How does a small protein grip a surface made mostly of loops? Such a site offers exposed backbone groups that want hydrogen-bond partners, a few modest nonpolar patches, and charges of both signs that punish a mismatched neighbor. The target is a transthyretin-like family protein from *Caenorhabditis brenneri*, and the binder is a nanobody. Every structure and every binding outcome described here is computed, not measured.

Target sequence: MSPLTCSLTIFLFLFAVNAQYTYFDVSGVLICPFNAPYREVRLMEIDSWPSKNEPVSDWVASTSLRPPHKFHVKGKQFDDPGSEFEMELWIRHNCTDRGNTMELHYDMGDFKIASSEDITYTKIYEIDIYNKGEED

Starting binder sequence: QVQLVESGGGLVQAGGSLRLSCAASGFTVSERSMYWYRQAPGKEREWVAAIYALTGDTEYADSVKGRFTISRDNAKNTVYLQMNSLKPEDTAVYYCYVALGGTYWGQGTQVTVSA

Predicted starting complex, target first:
Amino acid sequence: MSPLTCSLTIFLFLFAVNAQYTYFDVSGVLICPFNAPYREVRLMEIDSWPSKNEPVSDWVASTSLRPPHKFHVKGKQFDDPGSEFEMELWIRHNCTDRGNTMELHYDMGDFKIASSEDITYTKIYEIDIYNKGEED
Amino acid sequence: QVQLVESGGGLVQAGGSLRLSCAASGFTVSERSMYWYRQAPGKEREWVAAIYALTGDTEYADSVKGRFTISRDNAKNTVYLQMNSLKPEDTAVYYCYVALGGTYWGQGTQVTVSA
């Protein structure tokens, strides 16, 4: 067997070992001065053009039916290490004087991408949503 | 028009099983996360189970984990709640729920578990 054949095999194994996931476990309270019944949240990874923003979770409805309006959403994302994920929590709600639906994009900031092992970011937010966001 | 219609409730002995159905119209169940809630007499309505649209993952309240299973049949546009090892504490009206720019509830189906 040639030394070249052994070197190629070792090189392929090294590439297979480096994939790691970054996990997000995000919860908190959506603050509204009245009992607006519609609230959904989604974790989003924000990318610069020409890349598109990427959902990191499903849209998840708040399970509490009365104030405090709690939420809990989980997701995971993969990318090559050496940079960060820019994360937002997207919030659809009808906590408005008119009762219309709005979409609020809450900036979570940047999170280091997992490198040598999986990483989990646990975040808790209290977010005022009253009349906030853009109309759908 | 969004409509949710529950069925499959009834009287069952403790340790028994029931399967609830939620027939949906006005939207496609595979495109929205779907939920089951229940309300026992004199208590607040509480969340029971969820099935998520994108991932297909399921989640359960602690009181029902390992006993209840939420699923969906996209061809029938229907969500199910399989309830096993039923206890008297599971006695409630069970409601299907979807969030679609608003809140939509079915009219509910009664489940009664006798000792």

Residues are numbered sequentially along each chain. On the target, Glu40, Arg42 and Arg92 lie in strands, while loops supply most of the rest, including Pro37, Tyr38, Asp58, Val60 and Ala61. In the starting model, the binder's CDR2 gathers around target Asp58, its CDR1 reaches Trp59 and Ala61, and its CDR3 lies near Tyr38 and Glu40. Framework residues add contacts, such as a salt bridge from binder Glu44 to target Arg66.

Each mutant is compared with the template, the best design so far, and replaces it only if predicted to bind better.

## Mutant 1: S33F

I'd call S33F a clear loser for binding the target, by a large predicted margin. Ser33 sits in CDR1, where its side chain hydrogen-bonds to the backbone of target Trp59. Phe33 has no placement the model trusts, so its new contacts can't be read. A likely reason is that phenylalanine is bulky and cannot make that hydrogen bond. The template keeps Ser33.

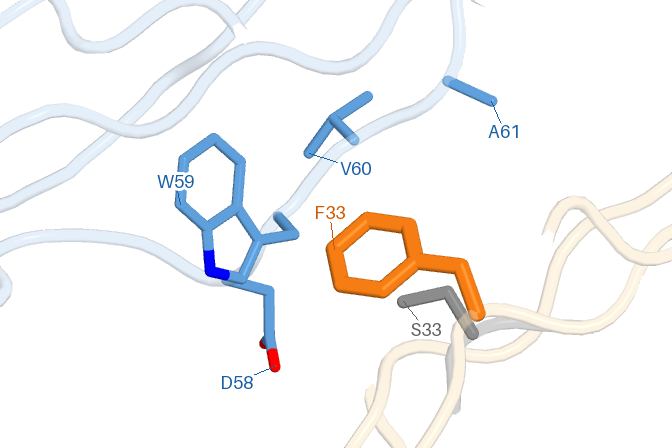
S33F beside target residues Asp58, Trp59, Val60 and Ala61, laid onto the earlier design's pose, with the old side chain gray, the new one orange and the target blue. Only one of the repeated predictions is pictured each time, with dashes for its possible hydrogen bonds; a bond that most other predictions lack is treated as absent in the text.

## Mutant 2: A99Y

In this model, A99Y appears to leave the binder far worse at binding the target. Ala99, in CDR3, packs against target Tyr38 and Glu40. The prediction for Tyr99 is too uncertain to say what it touches. Perhaps the much larger side chain doesn't fit where alanine did. Ala99 stays in the template.

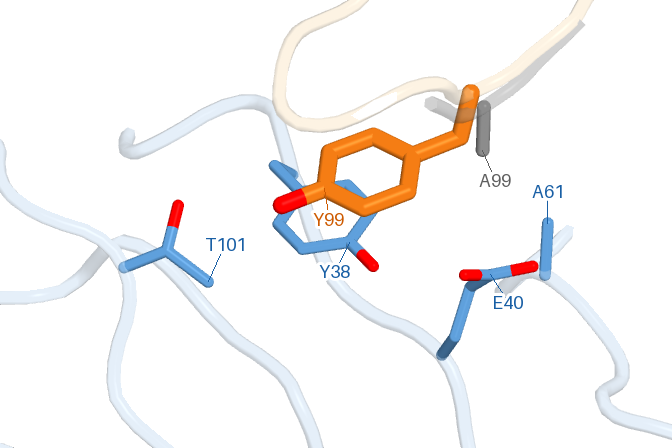
A99Y beside target residues Tyr38, Glu40, Ala61 and Thr101, laid onto the earlier design's pose.

## Mutant 3: Y52R

Due to Y52R, the interaction is predicted to be undermined. Tyr52 is a CDR2 residue that packs on target Asp58 and Val60. Arginine could in principle pair with the negative charge of Asp58, but the model offers no reliable position for it. The loss may reflect the missing aromatic ring, which charge doesn't replace. The template is unchanged.

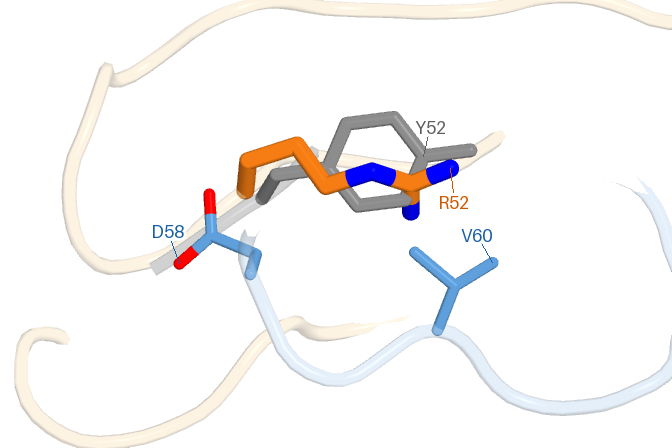
Y52R beside target residues Asp58 and Val60.

## Mutant 4: Y52N

I'd call Y52N a loser for binding the target, with a large predicted drop. This is the same CDR2 position, with the same starting contacts to target Asp58 and Val60. Asn52 is polar and much smaller than tyrosine, and its modelled position can't be relied on. Again, losing the aromatic surface is a plausible cause. Tyr52 remains in the template.

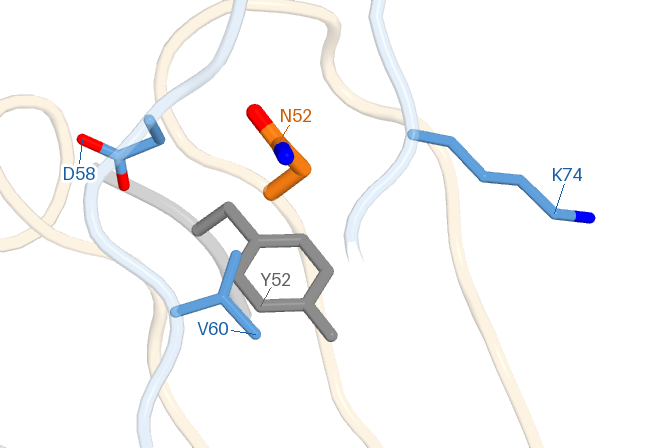
Y52N beside target residues Asp58, Val60 and Lys74.

## Mutant 5: L54K

In this model, L54K appears to leave the binder no better or worse at binding the target. Leu54, in CDR2, uses its backbone to hydrogen-bond with target Asp58 and also packs on that residue. Lys54 does both too. Its positive charge might be expected to suit Asp58, yet no salt bridge appears, which fits the flat result. The substitution isn't carried forward.

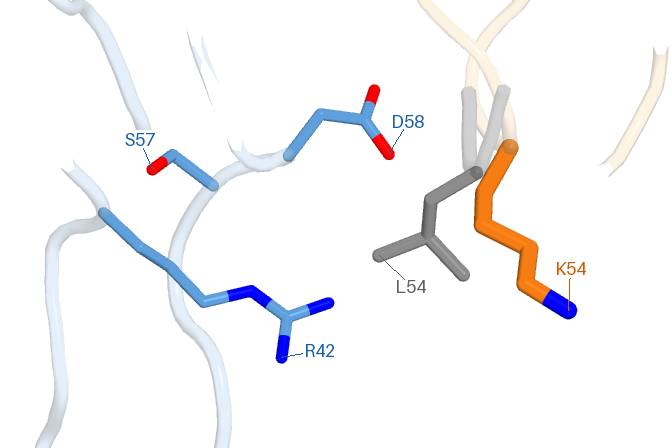
L54K beside target residues Arg42, Ser57 and Asp58.

## Mutant 6: L54Y

Due to L54Y, the interaction is predicted to be reinforced. Tyr54 keeps the backbone hydrogen bond to target Asp58 and the packing on it, and now packs on target Pro55 as well. Next door, binder Thr55 gains packing on Asp58. The broad aromatic side chain probably covers more of this loop than leucine can. Tyr54 joins the template.

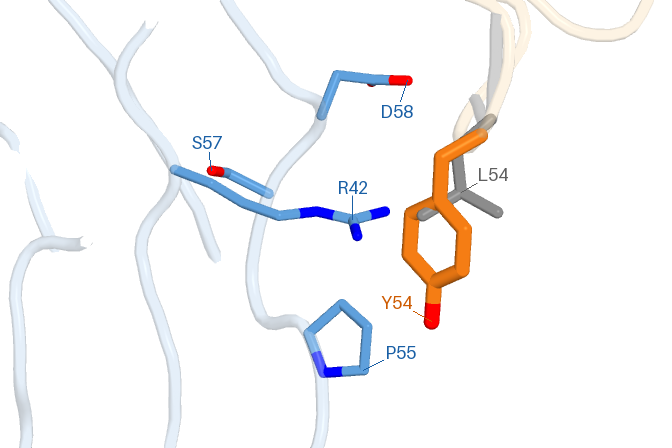
L54Y beside target residues Arg42, Pro55, Ser57 and Asp58.

## Mutant 7: Y52R

I'd call Y52R a loser for binding the target here too, and the predicted loss is large. This repeats an earlier substitution, now with Tyr54 alongside. Tyr52 still packs on target Asp58 and Val60 before the change, and Arg52 once more lacks a dependable pose. The same inference holds: a positive charge near Asp58 doesn't make up for the lost ring. The template keeps Tyr52.

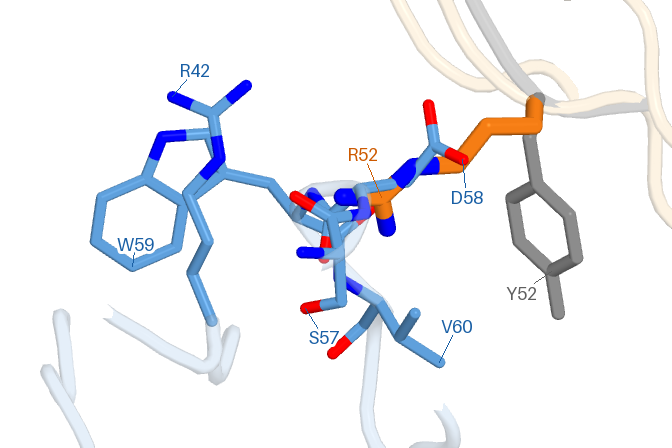
Y52R beside target residues Arg42, Ser57, Asp58, Trp59 and Val60, laid onto the earlier design's pose.

## Mutant 8: T55N

In this model, T55N appears to leave the binder about as good at binding the target as before. Thr55, in CDR2, meets target Asp58 through a backbone hydrogen bond, a side-chain hydrogen bond and packing. Asn55 holds no lasting contact with the target. Binder Ser33, Tyr52 and Tyr54 each lose a contact as well, while Tyr35 and Tyr37 each gain one at target Thr63. These changes don't clearly explain a neutral result. Thr55 stays.

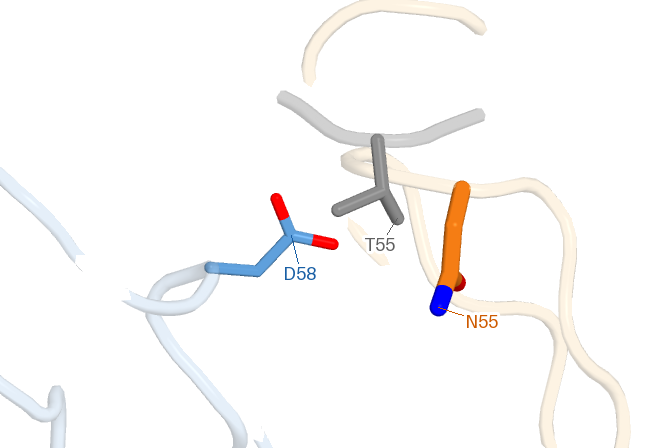
T55N beside target residue Asp58.

## Mutant 9: T55K

Due to T55K, the interaction is predicted to be badly undermined. Lys55 retains the backbone hydrogen bond to target Asp58 but loses threonine's side-chain hydrogen bond and packing. Opposite charges alone evidently don't rescue it, as no salt bridge forms. Lysine's length and flexibility may suit this spot poorly, though the lost contacts alone can't account for the result, since T55N loses them too. The template keeps Thr55.

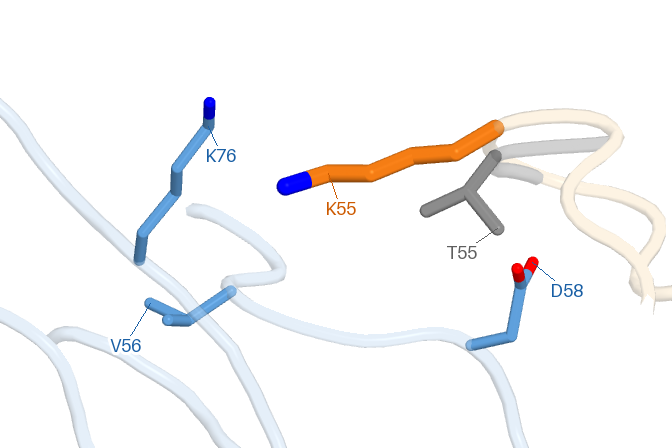
T55K beside target residues Val56, Asp58 and Lys76.

## Mutant 10: A99P

I'd call A99P a predicted winner for binding the target. In CDR3, Ala99 packs on target Tyr38 and Glu40; Pro99 keeps both contacts and adds target Ala61. Proline is compact and nonpolar, so it plausibly gains a little surface without tyrosine's bulk. Its rigidity may also help, though the contacts can't show that. Pro99 enters the template beside Tyr54.

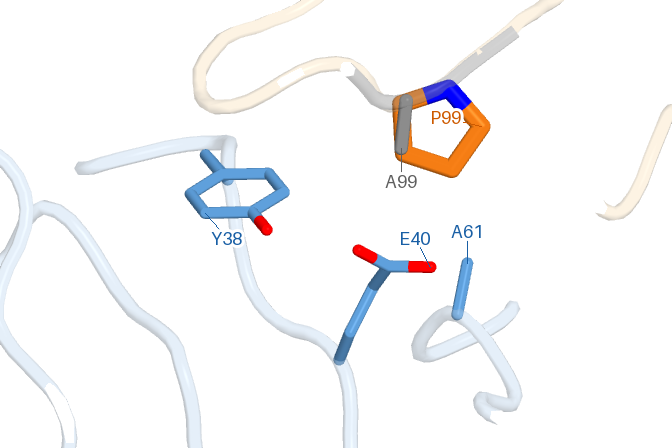
A99P beside target residues Tyr38, Glu40 and Ala61.

## Mutant 11: Y54L

In this model, Y54L appears to leave the binder worse at binding the target. The substitution restores the starting residue, now with Pro99 present. Leu54 still packs on target Pro55 and Asp58 and keeps its backbone hydrogen bond to Asp58, but neighboring Thr55 loses its packing on Asp58. Leucine's lack of an aromatic ring may matter, though the contact change is small. Tyr54 stays.

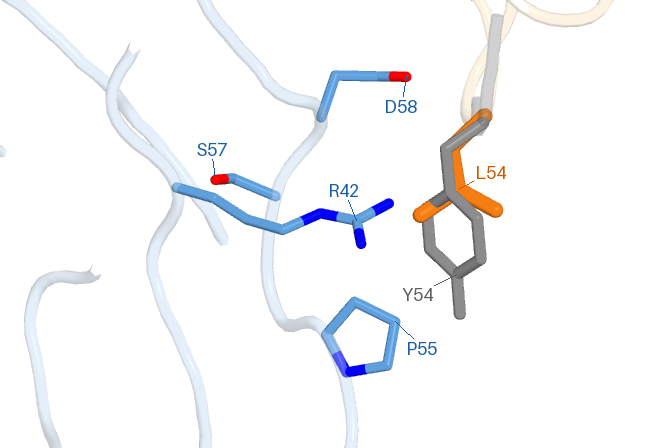
Y54L beside target residues Arg42, Pro55, Ser57 and Asp58.

## Mutant 12: T103N

Due to T103N, the interaction is predicted to be reinforced. Thr103, in CDR3, packs on target Pro37 and Tyr38. Asn103 gives up Pro37 but still packs on Tyr38, and its side chain hydrogen-bonds to the backbone of target Ala36. Elsewhere, binder Tyr37 gains a hydrogen bond to the backbone of target Ser62. Asparagine's polar amide likely suits the exposed backbone here. Asn103 joins the template.

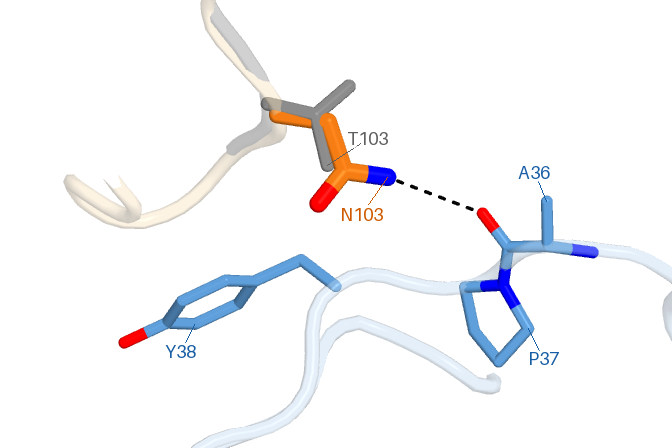
T103N beside target residues Ala36, Pro37 and Tyr38.

## Mutant 13: Y35R

I'd call Y35R a loser for binding the target, again by a large predicted margin. Tyr35, in CDR1, packs on target Ala61, and its side chain hydrogen-bonds to that residue's backbone. The model can't place Arg35 with any certainty. Trading an aromatic residue for a charged one beside small, nonpolar Ala61 is a plausible problem. The template retains Tyr35.

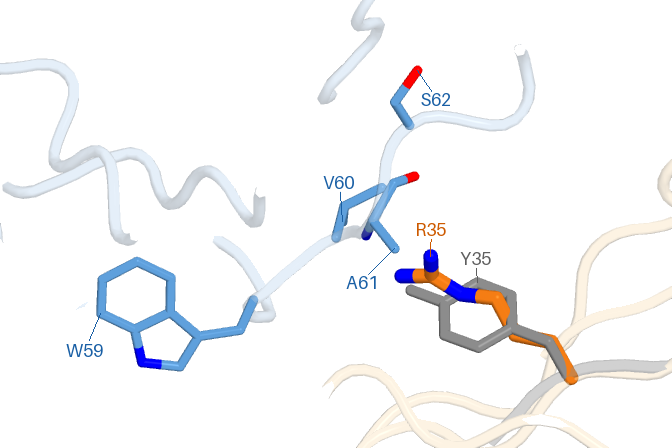
Y35R beside target residues Trp59, Val60, Ala61 and Ser62, laid onto the earlier design's pose.

## Mutant 14: Y52S

In this model, Y52S appears to leave the binder far worse at binding the target. Tyr52 packs on target Asp58 and Val60, as before. Ser52 is tiny and polar, and its predicted placement is not trustworthy. It probably can't fill the space that the aromatic ring covers. Tyr52 remains.

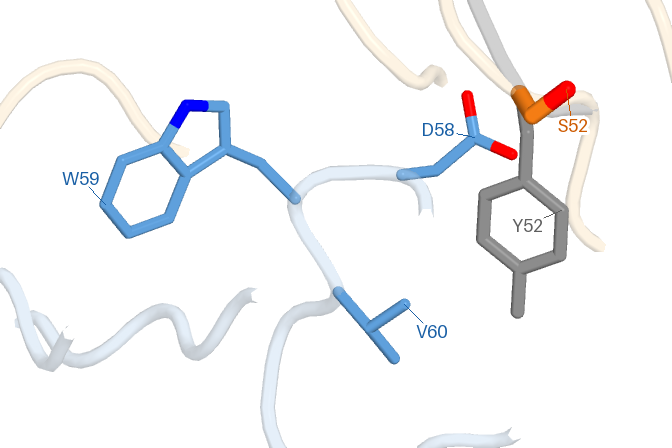
Y52S beside target residues Asp58, Trp59 and Val60, laid onto the earlier design's pose.

## Mutant 15: G101T

Due to G101T, the interaction is predicted to be undermined. Gly101, in CDR3, makes a backbone hydrogen bond to target Thr101. The binder's new Thr101 keeps that bond and adds packing on the same target residue, yet binder Tyr37 loses its hydrogen bond to the backbone of target Ser62. The added bulk may disturb the fit, but that is only an inference. The template keeps Gly101.

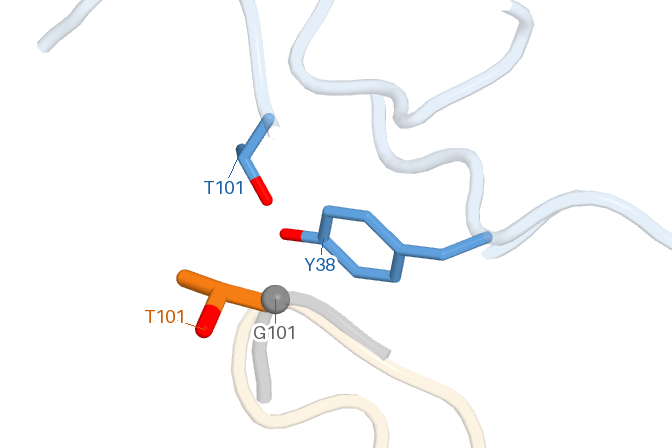
G101T beside target residues Tyr38 and Thr101.

## Mutant 16: Y35K

I'd call Y35K a loser for binding the target, with another large predicted drop. Tyr35 again starts with its packing on target Ala61 and its side-chain hydrogen bond to the Ala61 backbone. Lys35 has no pose worth interpreting. Like arginine, lysine brings a charge and no aromatic ring, which may be why it fails to substitute. Tyr35 stays.

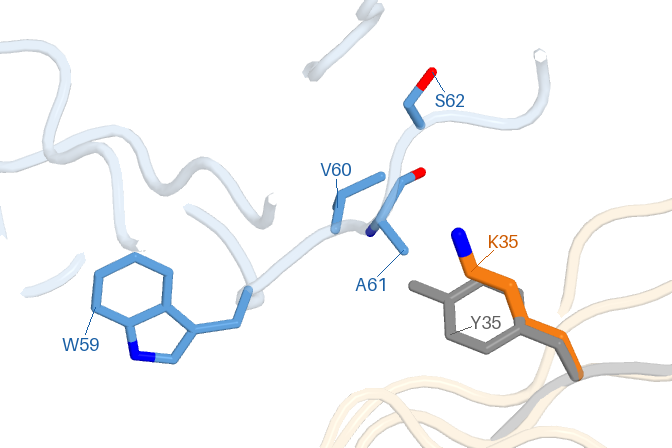
Y35K beside target residues Trp59, Val60, Ala61 and Ser62, laid onto the earlier design's pose.

## What this target wants from a binder

The best design is the template after T103N. It carries L54Y, A99P and T103N, and is predicted to bind far better than the start.

Final binder sequence: QVQLVESGGGLVQAGGSLRLSCAASGFTVSERSMYWYRQAPGKEREWVAAIYAYTGDTEYADSVKGRFTISRDNAKNTVYLQMNSLKPEDTAVYYCYVPLGGNYWGQGTQVTVSA

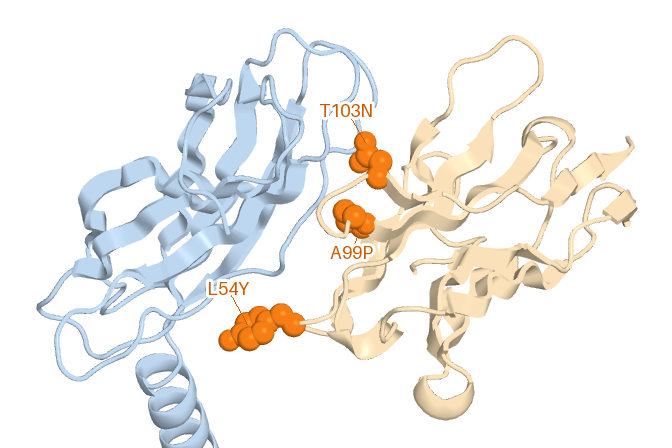
The whole final complex, with the target pale blue, the binder pale orange, and the changed side chains Tyr54, Pro99 and Asn103 as orange spheres.

The predictions favor aromatic residues at three binder positions. Tyr52 covers target Asp58 and Val60, and arginine, asparagine and serine all do worse there. Tyr35 serves target Ala61, where arginine and lysine both fail. At position 54, tyrosine outranks leucine in both comparisons, while lysine merely matches leucine.

Elsewhere, compact or polar residues do better. Position 99 favors proline and rejects tyrosine. Position 103 favors asparagine, which can reach the target's backbone. Position 101 favors glycine over threonine, and position 33 favors serine over phenylalanine, each on a single test. Position 55 tolerates asparagine in place of threonine but not lysine.

The main thing to avoid is placing a positive charge near target Asp58 and expecting attraction to do the work: at positions 52, 54 and 55, it never improves the prediction. The framework contacts, including the Glu44 salt bridge to target Arg66, persist in the final model but were never varied, so their importance remains open.